Target, the N-acetyltransferase GCN5 from Gammaproteobacteria: MELTAVSATQFSVAQLTTILCDCFEDYLVPVTLSVEVFVQRFSAEGLSLLDSCVWLDGDVPAAMAVVARRGDEARLAAFAVRPAYRGKGVGRRLMSPLIDALREQGVRRMWLEVIRDNHAAVALYQSLGFEVRHGLCGYLSAQAASEESSVLQEYDVLALTRRAGAEINGQLPWLMDPLTFSTLPCRALSLHQQAFAVLATLTSRPQLQFLWVDPAARGRGLGREMLMALAQRFPGLGTSVTIPERFTPLFHAAGYTPMALKQYEMSATLSAPPPAGR

Starting design, a 69-residue minibinder: MKFKLENDKYELYVDVEEYEDEEGTRYEVTLTLKAKDGSVVKEKVLDLDDDELFIHLNAIVAFFTWNPN

Predicted structure:
Amino acid sequence: MELTAVSATQFSVAQLTTILCDCFEDYLVPVTLSVEVFVQRFSAEGLSLLDSCVWLDGDVPAAMAVVARRGDEARLAAFAVRPAYRGKGVGRRLMSPLIDALREQGVRRMWLEVIRDNHAAVALYQSLGFEVRHGLCGYLSAQAASEESSVLQEYDVLALTRRAGAEINGQLPWLMDPLTFSTLPCRALSLHQQAFAVLATLTSRPQLQFLWVDPAARGRGLGREMLMALAQRFPGLGTSVTIPERFTPLFHAAGYTPMALKQYEMSATLSAPPPAGR
Amino acid sequence: MKFKLENDKYELYVDVEEYEDEEGTRYEVTLTLKAKDGSVVKEKVLDLDDDELFIHLNAIVAFFTWNPN
Repeated sequence: MELTAVSATQFSVAQLTTILCDCFEDYLVPVTLSVEVFVQRFSAEGLSLLDSCVWLDGDVPAAMAVVARRGDEARLAAFAVRPAYRGKGVGRRLMSPLIDALREQGVRRMWLEVIRDNHAAVALYQSLGFEVRHGLCGYLSAQAASEESSVLQEYDVLALTRRAGAEINGQLPWLMDPLTFSTLPCRALSLHQQAFAVLATLTSRPQLQFLWVDPAARGRGLGREMLMALAQRFPGLGTSVTIPERFTPLFHAAGYTPMALKQYEMSATLSAPPPAGR
Repeated sequence: MKFKLENDKYELYVDVEEYEDEEGTRYEVTLTLKAKDGSVVKEKVLDLDDDELFIHLNAIVAFFTWNPN
């Protein structure tokens, strides 16, 4: 079986959404990703159709990679293979040329997340030049107290993106970087205009995706106070498994419980091709 | 390896057991889908090699973060 990589630019967004959903056709609950949600999610992540691809068996879509781009860095936002095409090392066979193509397109660092206990996948990525950078955890709040917190104020997402972005300067995981929030369906909330959070609203339950305390206000417990106020206003609030583990003491002090599932954030440095004539 | 994911409608329990056969390392993956009241809606057992496990586990996590229903 020989698969041909084709640029995602050869497909409509509706076709790409259908191909992605078809890759999950054998799952317990059907994936019903709408074109709107596909666009909202991947645009916020930095979707690059130029760097994304579909693998074809003749004219039949067999697999897809959704690649996000920010300058000379990329993230593998999704990698999916239809059930009929799985096995026999297909993951490595598709990933190795994808990485080579990204290097040729000027990508110098590629990011991804992987389940920590999936030792086979971690080993596969290490064989492809990836290294573990951070442990990632998710957190769930306990049931909130009966009183709704009124101290949280709505805040302008774009203003927060600009305010926090320069200070963070790429030091957070891809999905927590403020570059994500300008096109993400989300709400920004403020505590005393000194602590801030972003809640993603792609699903019916808001999900905490970002927490930031103005540097001038740090050391006063505002991060903990913010997390507690959020749990009171949004009972059952949680995060994805995308938060650097160094934040565990903060979340724990605010009454959140770490999820059992852990991930790694991994990256690979992609060397530039040698100049011609060297 | 054992973990749970949940969305608005379901909890998904994932149990991964590694074993060896003549063809190499294999994984038995038990997926148990429960409604919020604890009742089992569906169960599936998969027998995967390391490449299939890599693809399936990433997809399972993506399923519970992408699917709004």

The binder's helix lay along a site formed by the target's F24 and Y27, the F79 strand, the R86–G91 stretch and I115–Y125. Near the helix's end, binder W66 sat among target L20, F24, R41, F42 and A78, while the binder's strands touched target L28 and V29. All structures and outcomes here were computed, and none was measured.

## Variant 1

With A62->N in the binder's helix, the modelled interface improved greatly. Alanine had made no consistent contact, whereas asparagine hydrogen-bonded to target R41 and the backbone of target A77. Its short amide, both donor and acceptor, probably suited these polar groups. This became the best design so far.

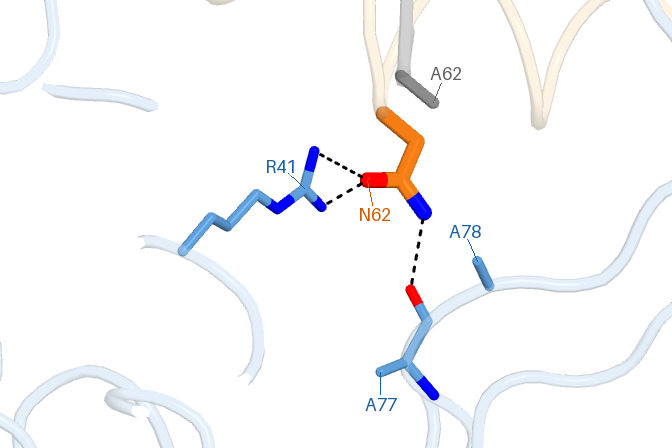
A62->N beside target R41, A77 and A78, with the old side chain gray, the new one orange and target residues blue. Dashes in these pictures mark polar contacts in a single prediction; the discussion ignores those that don't recur across predictions.

## Variant 2

Combining M1->Y and L5->P in the first strand with I60->N in the helix ranked far lower. No reliable complex was predicted. Binder M1 had rested on target D117 and N118, I60 on target Y27, and L5 only grazed the target. Proline can disrupt a strand and asparagine removes a hydrophobic surface, but the cause was not isolated.

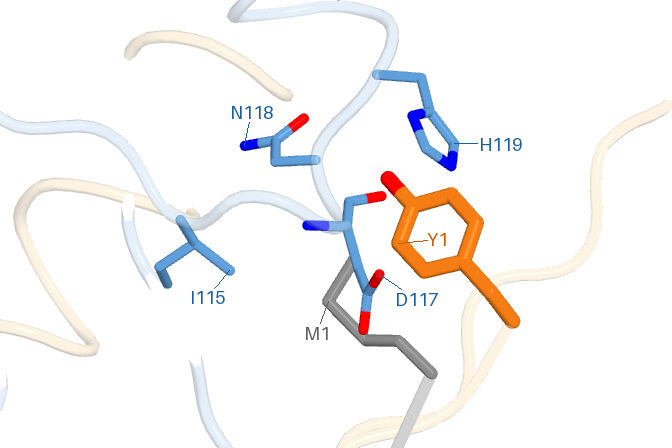
M1->Y near target I115, D117, N118 and H119.

## Variant 3

The helix substitutions L57->I and N62->H made the modelled interface deteriorate sharply. Isoleucine only brushed target I115, against which leucine had packed, and histidine lost the hydrogen bonds to target R41 and A77. Branching near the backbone and a rigid ring may each have fitted poorly.

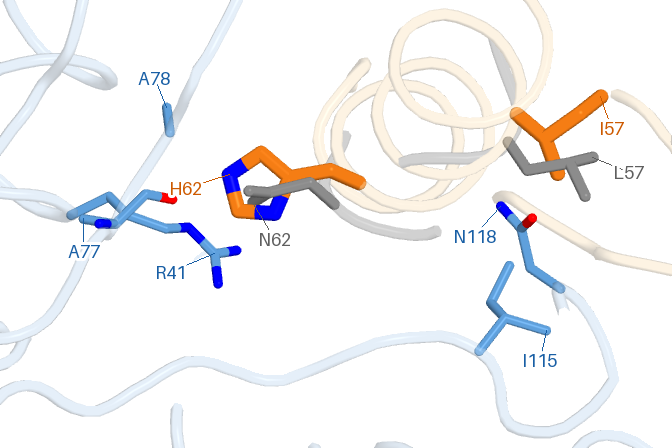
N62->H and L57->I with target R41, A77, A78, I115 and N118.

## Variant 4

F3->Y and K44->I in the strands, with D50->A in the helix, ranked lower. Tyrosine kept its packing on target A260 and L261 and added a hydrogen bond to target D117. However, isoleucine could not replace lysine's bond to the target D26 backbone, and alanine hardly reached target A120. The binder also shifted, losing packing on target L28 and V29 while gaining some on P30 and V31.

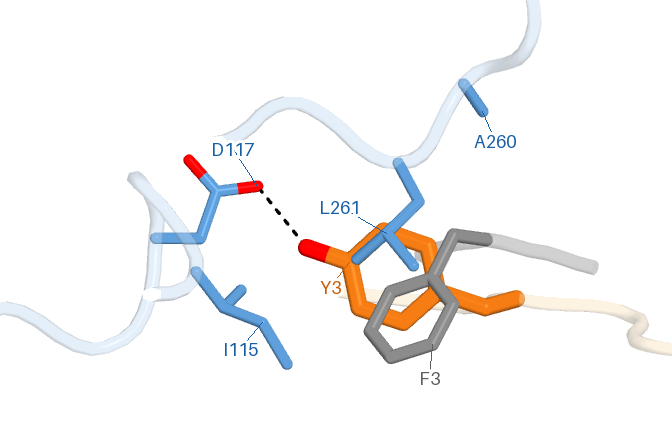
F3->Y among target I115, D117, A260 and L261.

## Variant 5

After E52->Q, L57->M and F64->L, all in the helix, the design ranked far lower and had no dependable placement on the target. Of the original residues, only L57 had made substantial contact, with target I115. Flexible methionine may have held that spot less well, though these contacts did not explain so large a drop.

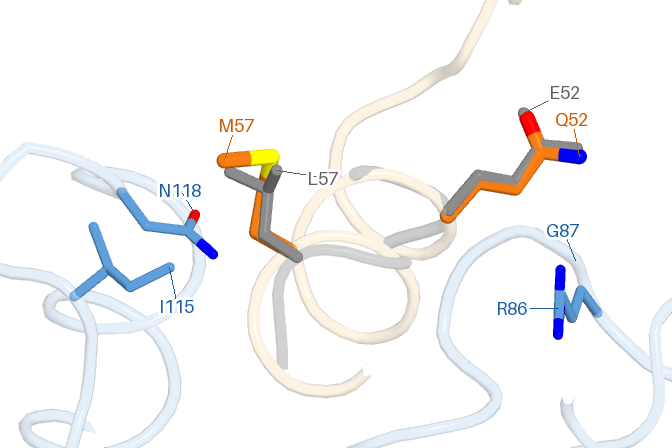
L57->M and E52->Q near target R86, G87, I115 and N118.

## Variant 6

Pairing K2->G in the first strand with A59->V in the helix caused a large deterioration, leaving the modelled binding position uncertain. Binder A59 had nestled against target F24 and Y27, where branched valine may have been too large. K2 had scarcely met the target, but glycine could have loosened its strand.

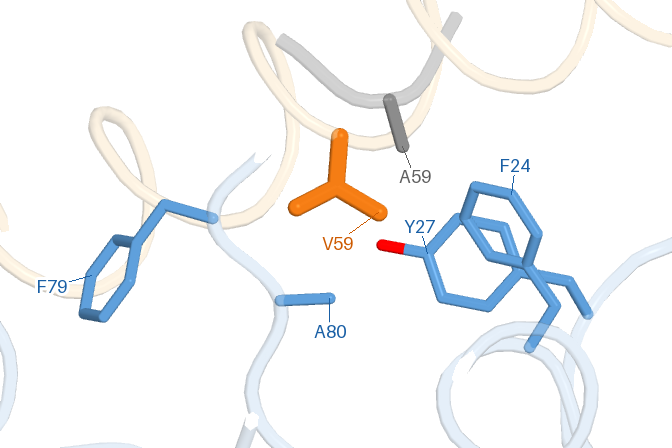
A59->V beside target F24, Y27, F79 and A80.

## Variant 7

The binder's strand substitutions E6->I and Y27->Q, with L53->K in the helix, ranked far lower. Isoleucine gave up a salt bridge to target R205. Glutamine and the backbone of K53 gained hydrogen bonds to target N118, while binder D50 and D51 lost contacts with target A120 and G91. Variant 8 would help weigh the salt bridge's part.

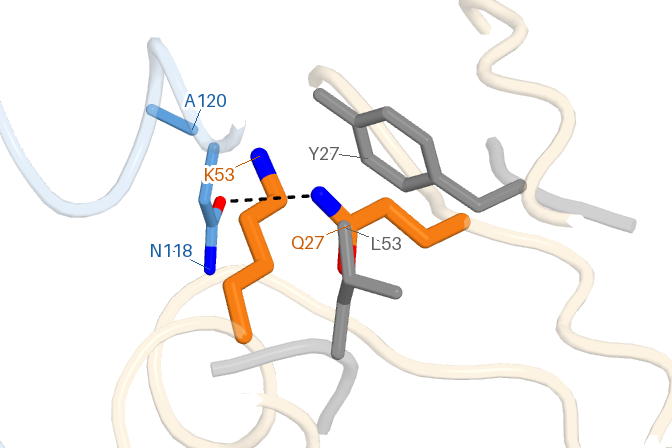
L53->K and binder Y27->Q near target N118 and A120.

## Variant 8

E6->L in the first strand, D8->T in the following loop and T65->V in the helix left the ranking about level. Threonine preserved a hydrogen bond to target S204, and position 65 stayed marginal. The salt bridge to target R205 vanished again, suggesting that its loss alone did not explain variant 7. Variant 1 remained the best design so far.

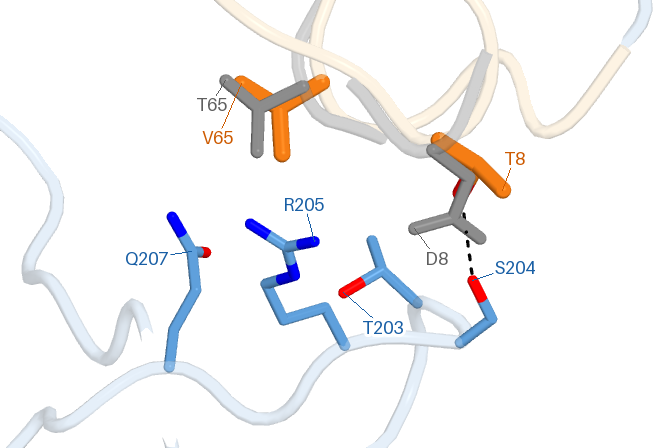
D8->T and T65->V beside target T203, S204, R205 and Q207.

## Variant 9

The modelled interface deteriorated with D8->S in the loop and E52->D and N62->Q in the helix. Aspartate gained packing on target R86, but serine lost the hydrogen bond to target S204, and glutamine lost those to target R41 and A77. Glutamine carries asparagine's amide on a longer stem, so reach may have mattered.

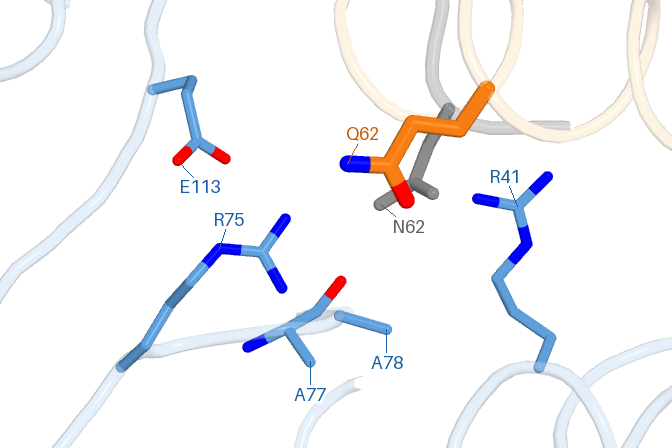
N62->Q near target R41, R75, A77, A78 and E113.

## Variant 10

E52->D and F54->A in the helix ranked far higher. Glutamate had only skimmed target G87, whereas aspartate hydrogen-bonded to its backbone and packed on target R86. Phenylalanine had lain against target F79, A121 and Y125; alanine met target A120, A121 and L124, and its backbone bonded to target N118.

The binder shifted, perhaps because removing the ring let the helix settle differently. E52->D had also appeared in the lower-ranked variant 9, but neither substitution was tested alone. Both were carried forward in the new best design so far.

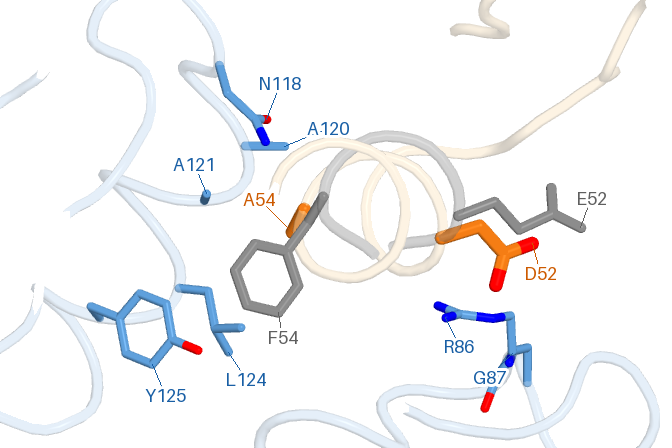
F54->A and E52->D with target R86, G87, N118, A120, A121, L124 and Y125.

## Variant 11

Adding D50->E, D51->E and L53->Y at the helix's start improved the modelled interface. Position 50 still packed on target A120. At 51, aspartate had contacted target G89, while the longer glutamate also reached the backbones of target G91 and R92 and formed a salt bridge with R92. Leucine at 53 had offered a backbone hydrogen bond to target N118; tyrosine instead packed on N118 and A120. Binder K42 also gained a salt bridge to target D26. All three substitutions were kept, giving the best design so far.

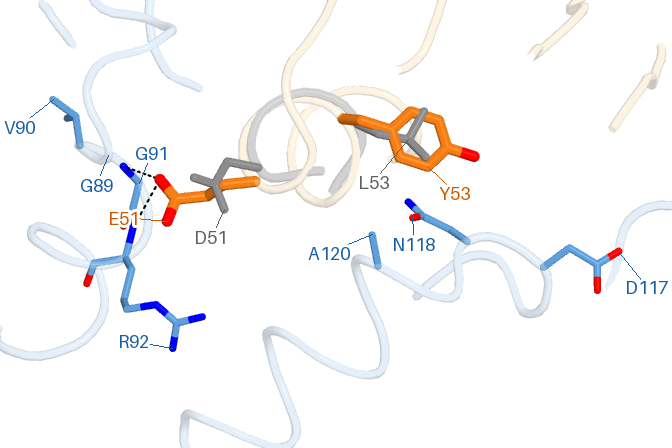
D51->E and L53->Y near target G89–R92, D117, N118 and A120.

## Variant 12

Y53->N and I60->T in the helix, with N69->R at the terminus, ranked far lower. Asparagine lost tyrosine's packing on target N118 and A120. Threonine hydrogen-bonded to target Y27 but lost isoleucine's contact with target F24. Arginine brought a positive charge near target R205, probably an unfavorable pairing, and binder K42 lost its salt bridge.

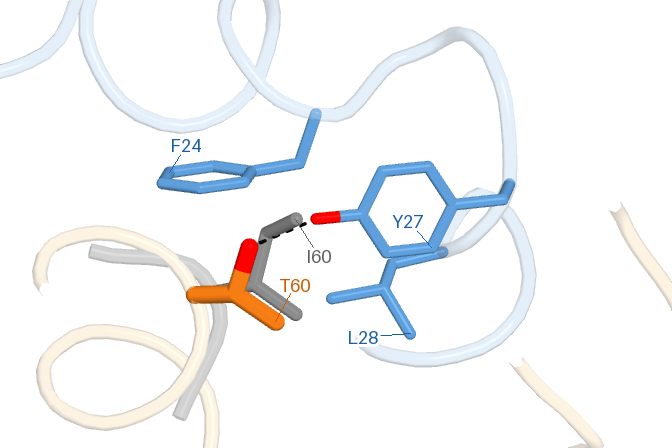
I60->T beside target F24, Y27 and L28.

## Variant 13

A steep deterioration followed L33->I in the binder's third strand with A54->W and N58->A in the helix. Isoleucine traded target V31 for L28 and P30. Tryptophan reached target G91 and Y125, but the backbone bond from position 54 to target N118 disappeared. Alanine at 58 lost the packing and the hydrogen bonds to target I115 and N118. Restored bulk and lost polar anchoring were both plausible causes.

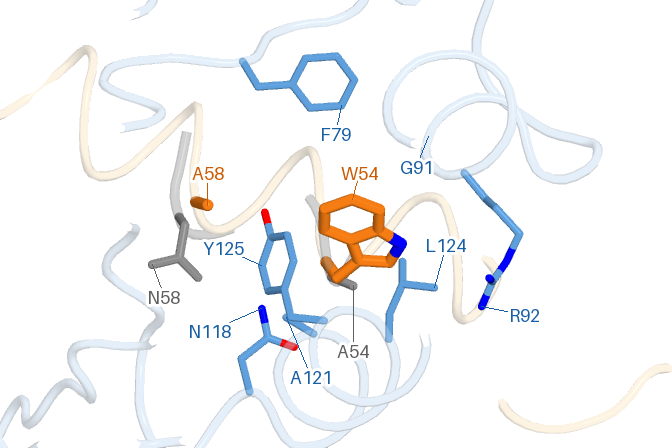
A54->W and N58->A among target F79, G91, R92, N118, A121, L124 and Y125.

## Variant 14

With I60->T and F64->I in the helix and terminal N69->A, the design ranked lower. Threonine again exchanged packing on target F24 for a hydrogen bond to target Y27. Position 64 still touched target V31, and 69 remained peripheral. The binder moved, and its D8 lost contacts with target S204. The repeated decline with threonine hinted that position 60 suited a hydrophobic residue.

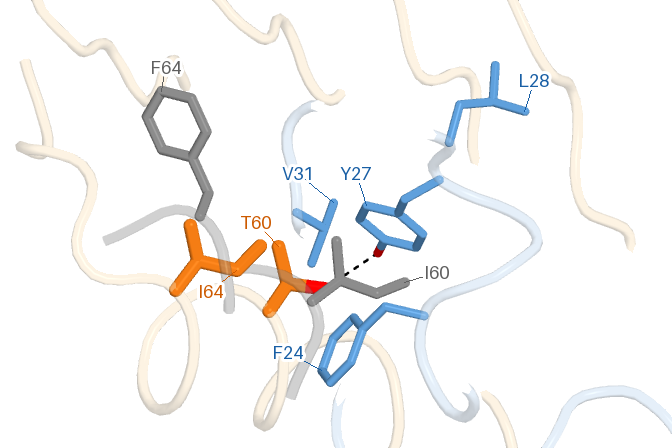
I60->T and F64->I near target F24, Y27, L28 and V31.

## Variant 15

M1->A in the first strand, E51->H in the helix and N67->L in the tail made the modelled interface deteriorate. Alanine no longer reached target D117. Histidine kept contact with target G89 but lost glutamate's backbone hydrogen bonds and its salt bridge to target R92. Leucine retained packing on target V31 alone and could not reproduce asparagine's bond to the target T32 backbone.

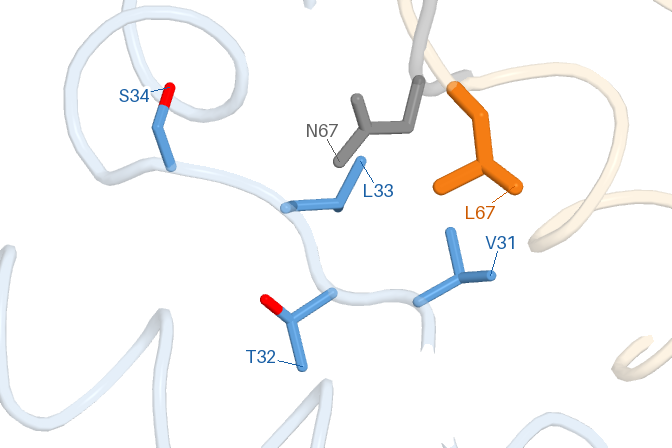
N67->L beside target V31, T32, L33 and S34.

## Variant 16

The helix substitutions D52->R and N58->R ranked far lower. R52 still packed on target R86 but lost the bond to the target G87 backbone. R58 formed a salt bridge with target E113, yet gave up asparagine's hydrogen bonds to target I115 and N118 and approached target R75. Positive charges beside the target's own arginines probably outweighed the gain.

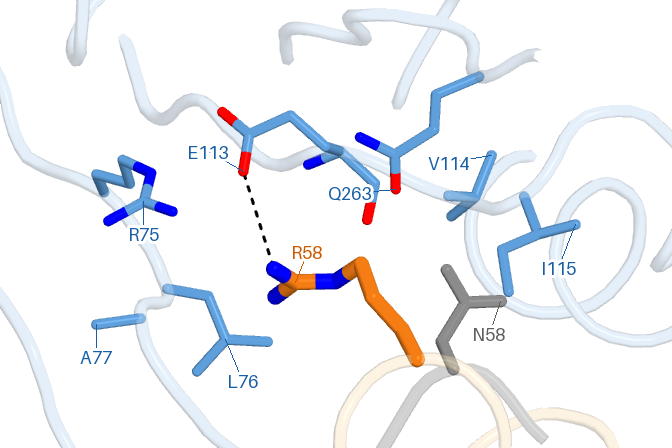
N58->R near target R75, A77, E113, V114, I115 and Q263.

## What the predictions favored

Variant 11 was the best design overall, carrying D50->E, D51->E, E52->D, L53->Y, F54->A and A62->N. Its predicted interface was confident and ranked far above the start.

Final design: MKFKLENDKYELYVDVEEYEDEEGTRYEVTLTLKAKDGSVVKEKVLDLDEEDYAIHLNAIVNFFTWNPN

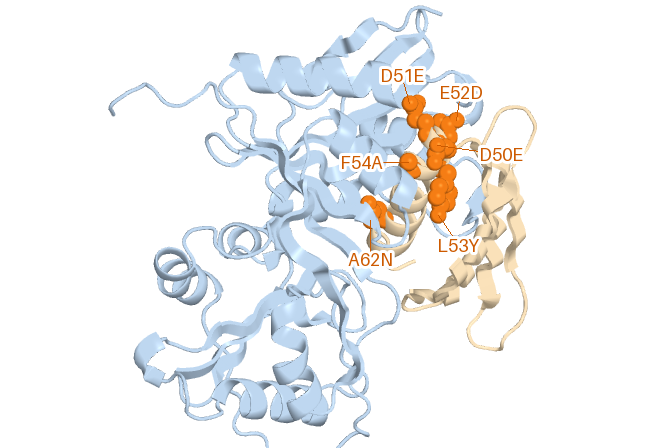
The final complex, with the target pale blue, the binder pale orange and side chains that differ from the start as orange spheres.

The binder's helix carried most of the interface. At its start, the predictions favored acidic residues: glutamate at 51, reaching target R92, and aspartate at 52, beside target R86 and G87. They also favored an aromatic ring at 53 and a small residue at 54, against target N118 and A120–L124.

Asparagines supplied hydrogen bonds at 58, to target I115 and N118, and at 67, to target T32. Asparagine at 62 gave the only gain traceable to a single substitution, although its early bonds were not among the final contacts. Hydrophobic packing came from binder I55 on target F79, L57 on target I115, A59, I60 and F63 around target F24, and W66 among target L20, R41 and F42.

The predictions argued against bulk at 54 or 59, polar residues at 60, longer or ringed replacements at 62, and arginines near the target's own. These cautions remained inferences, since each came from substitutions made in combination.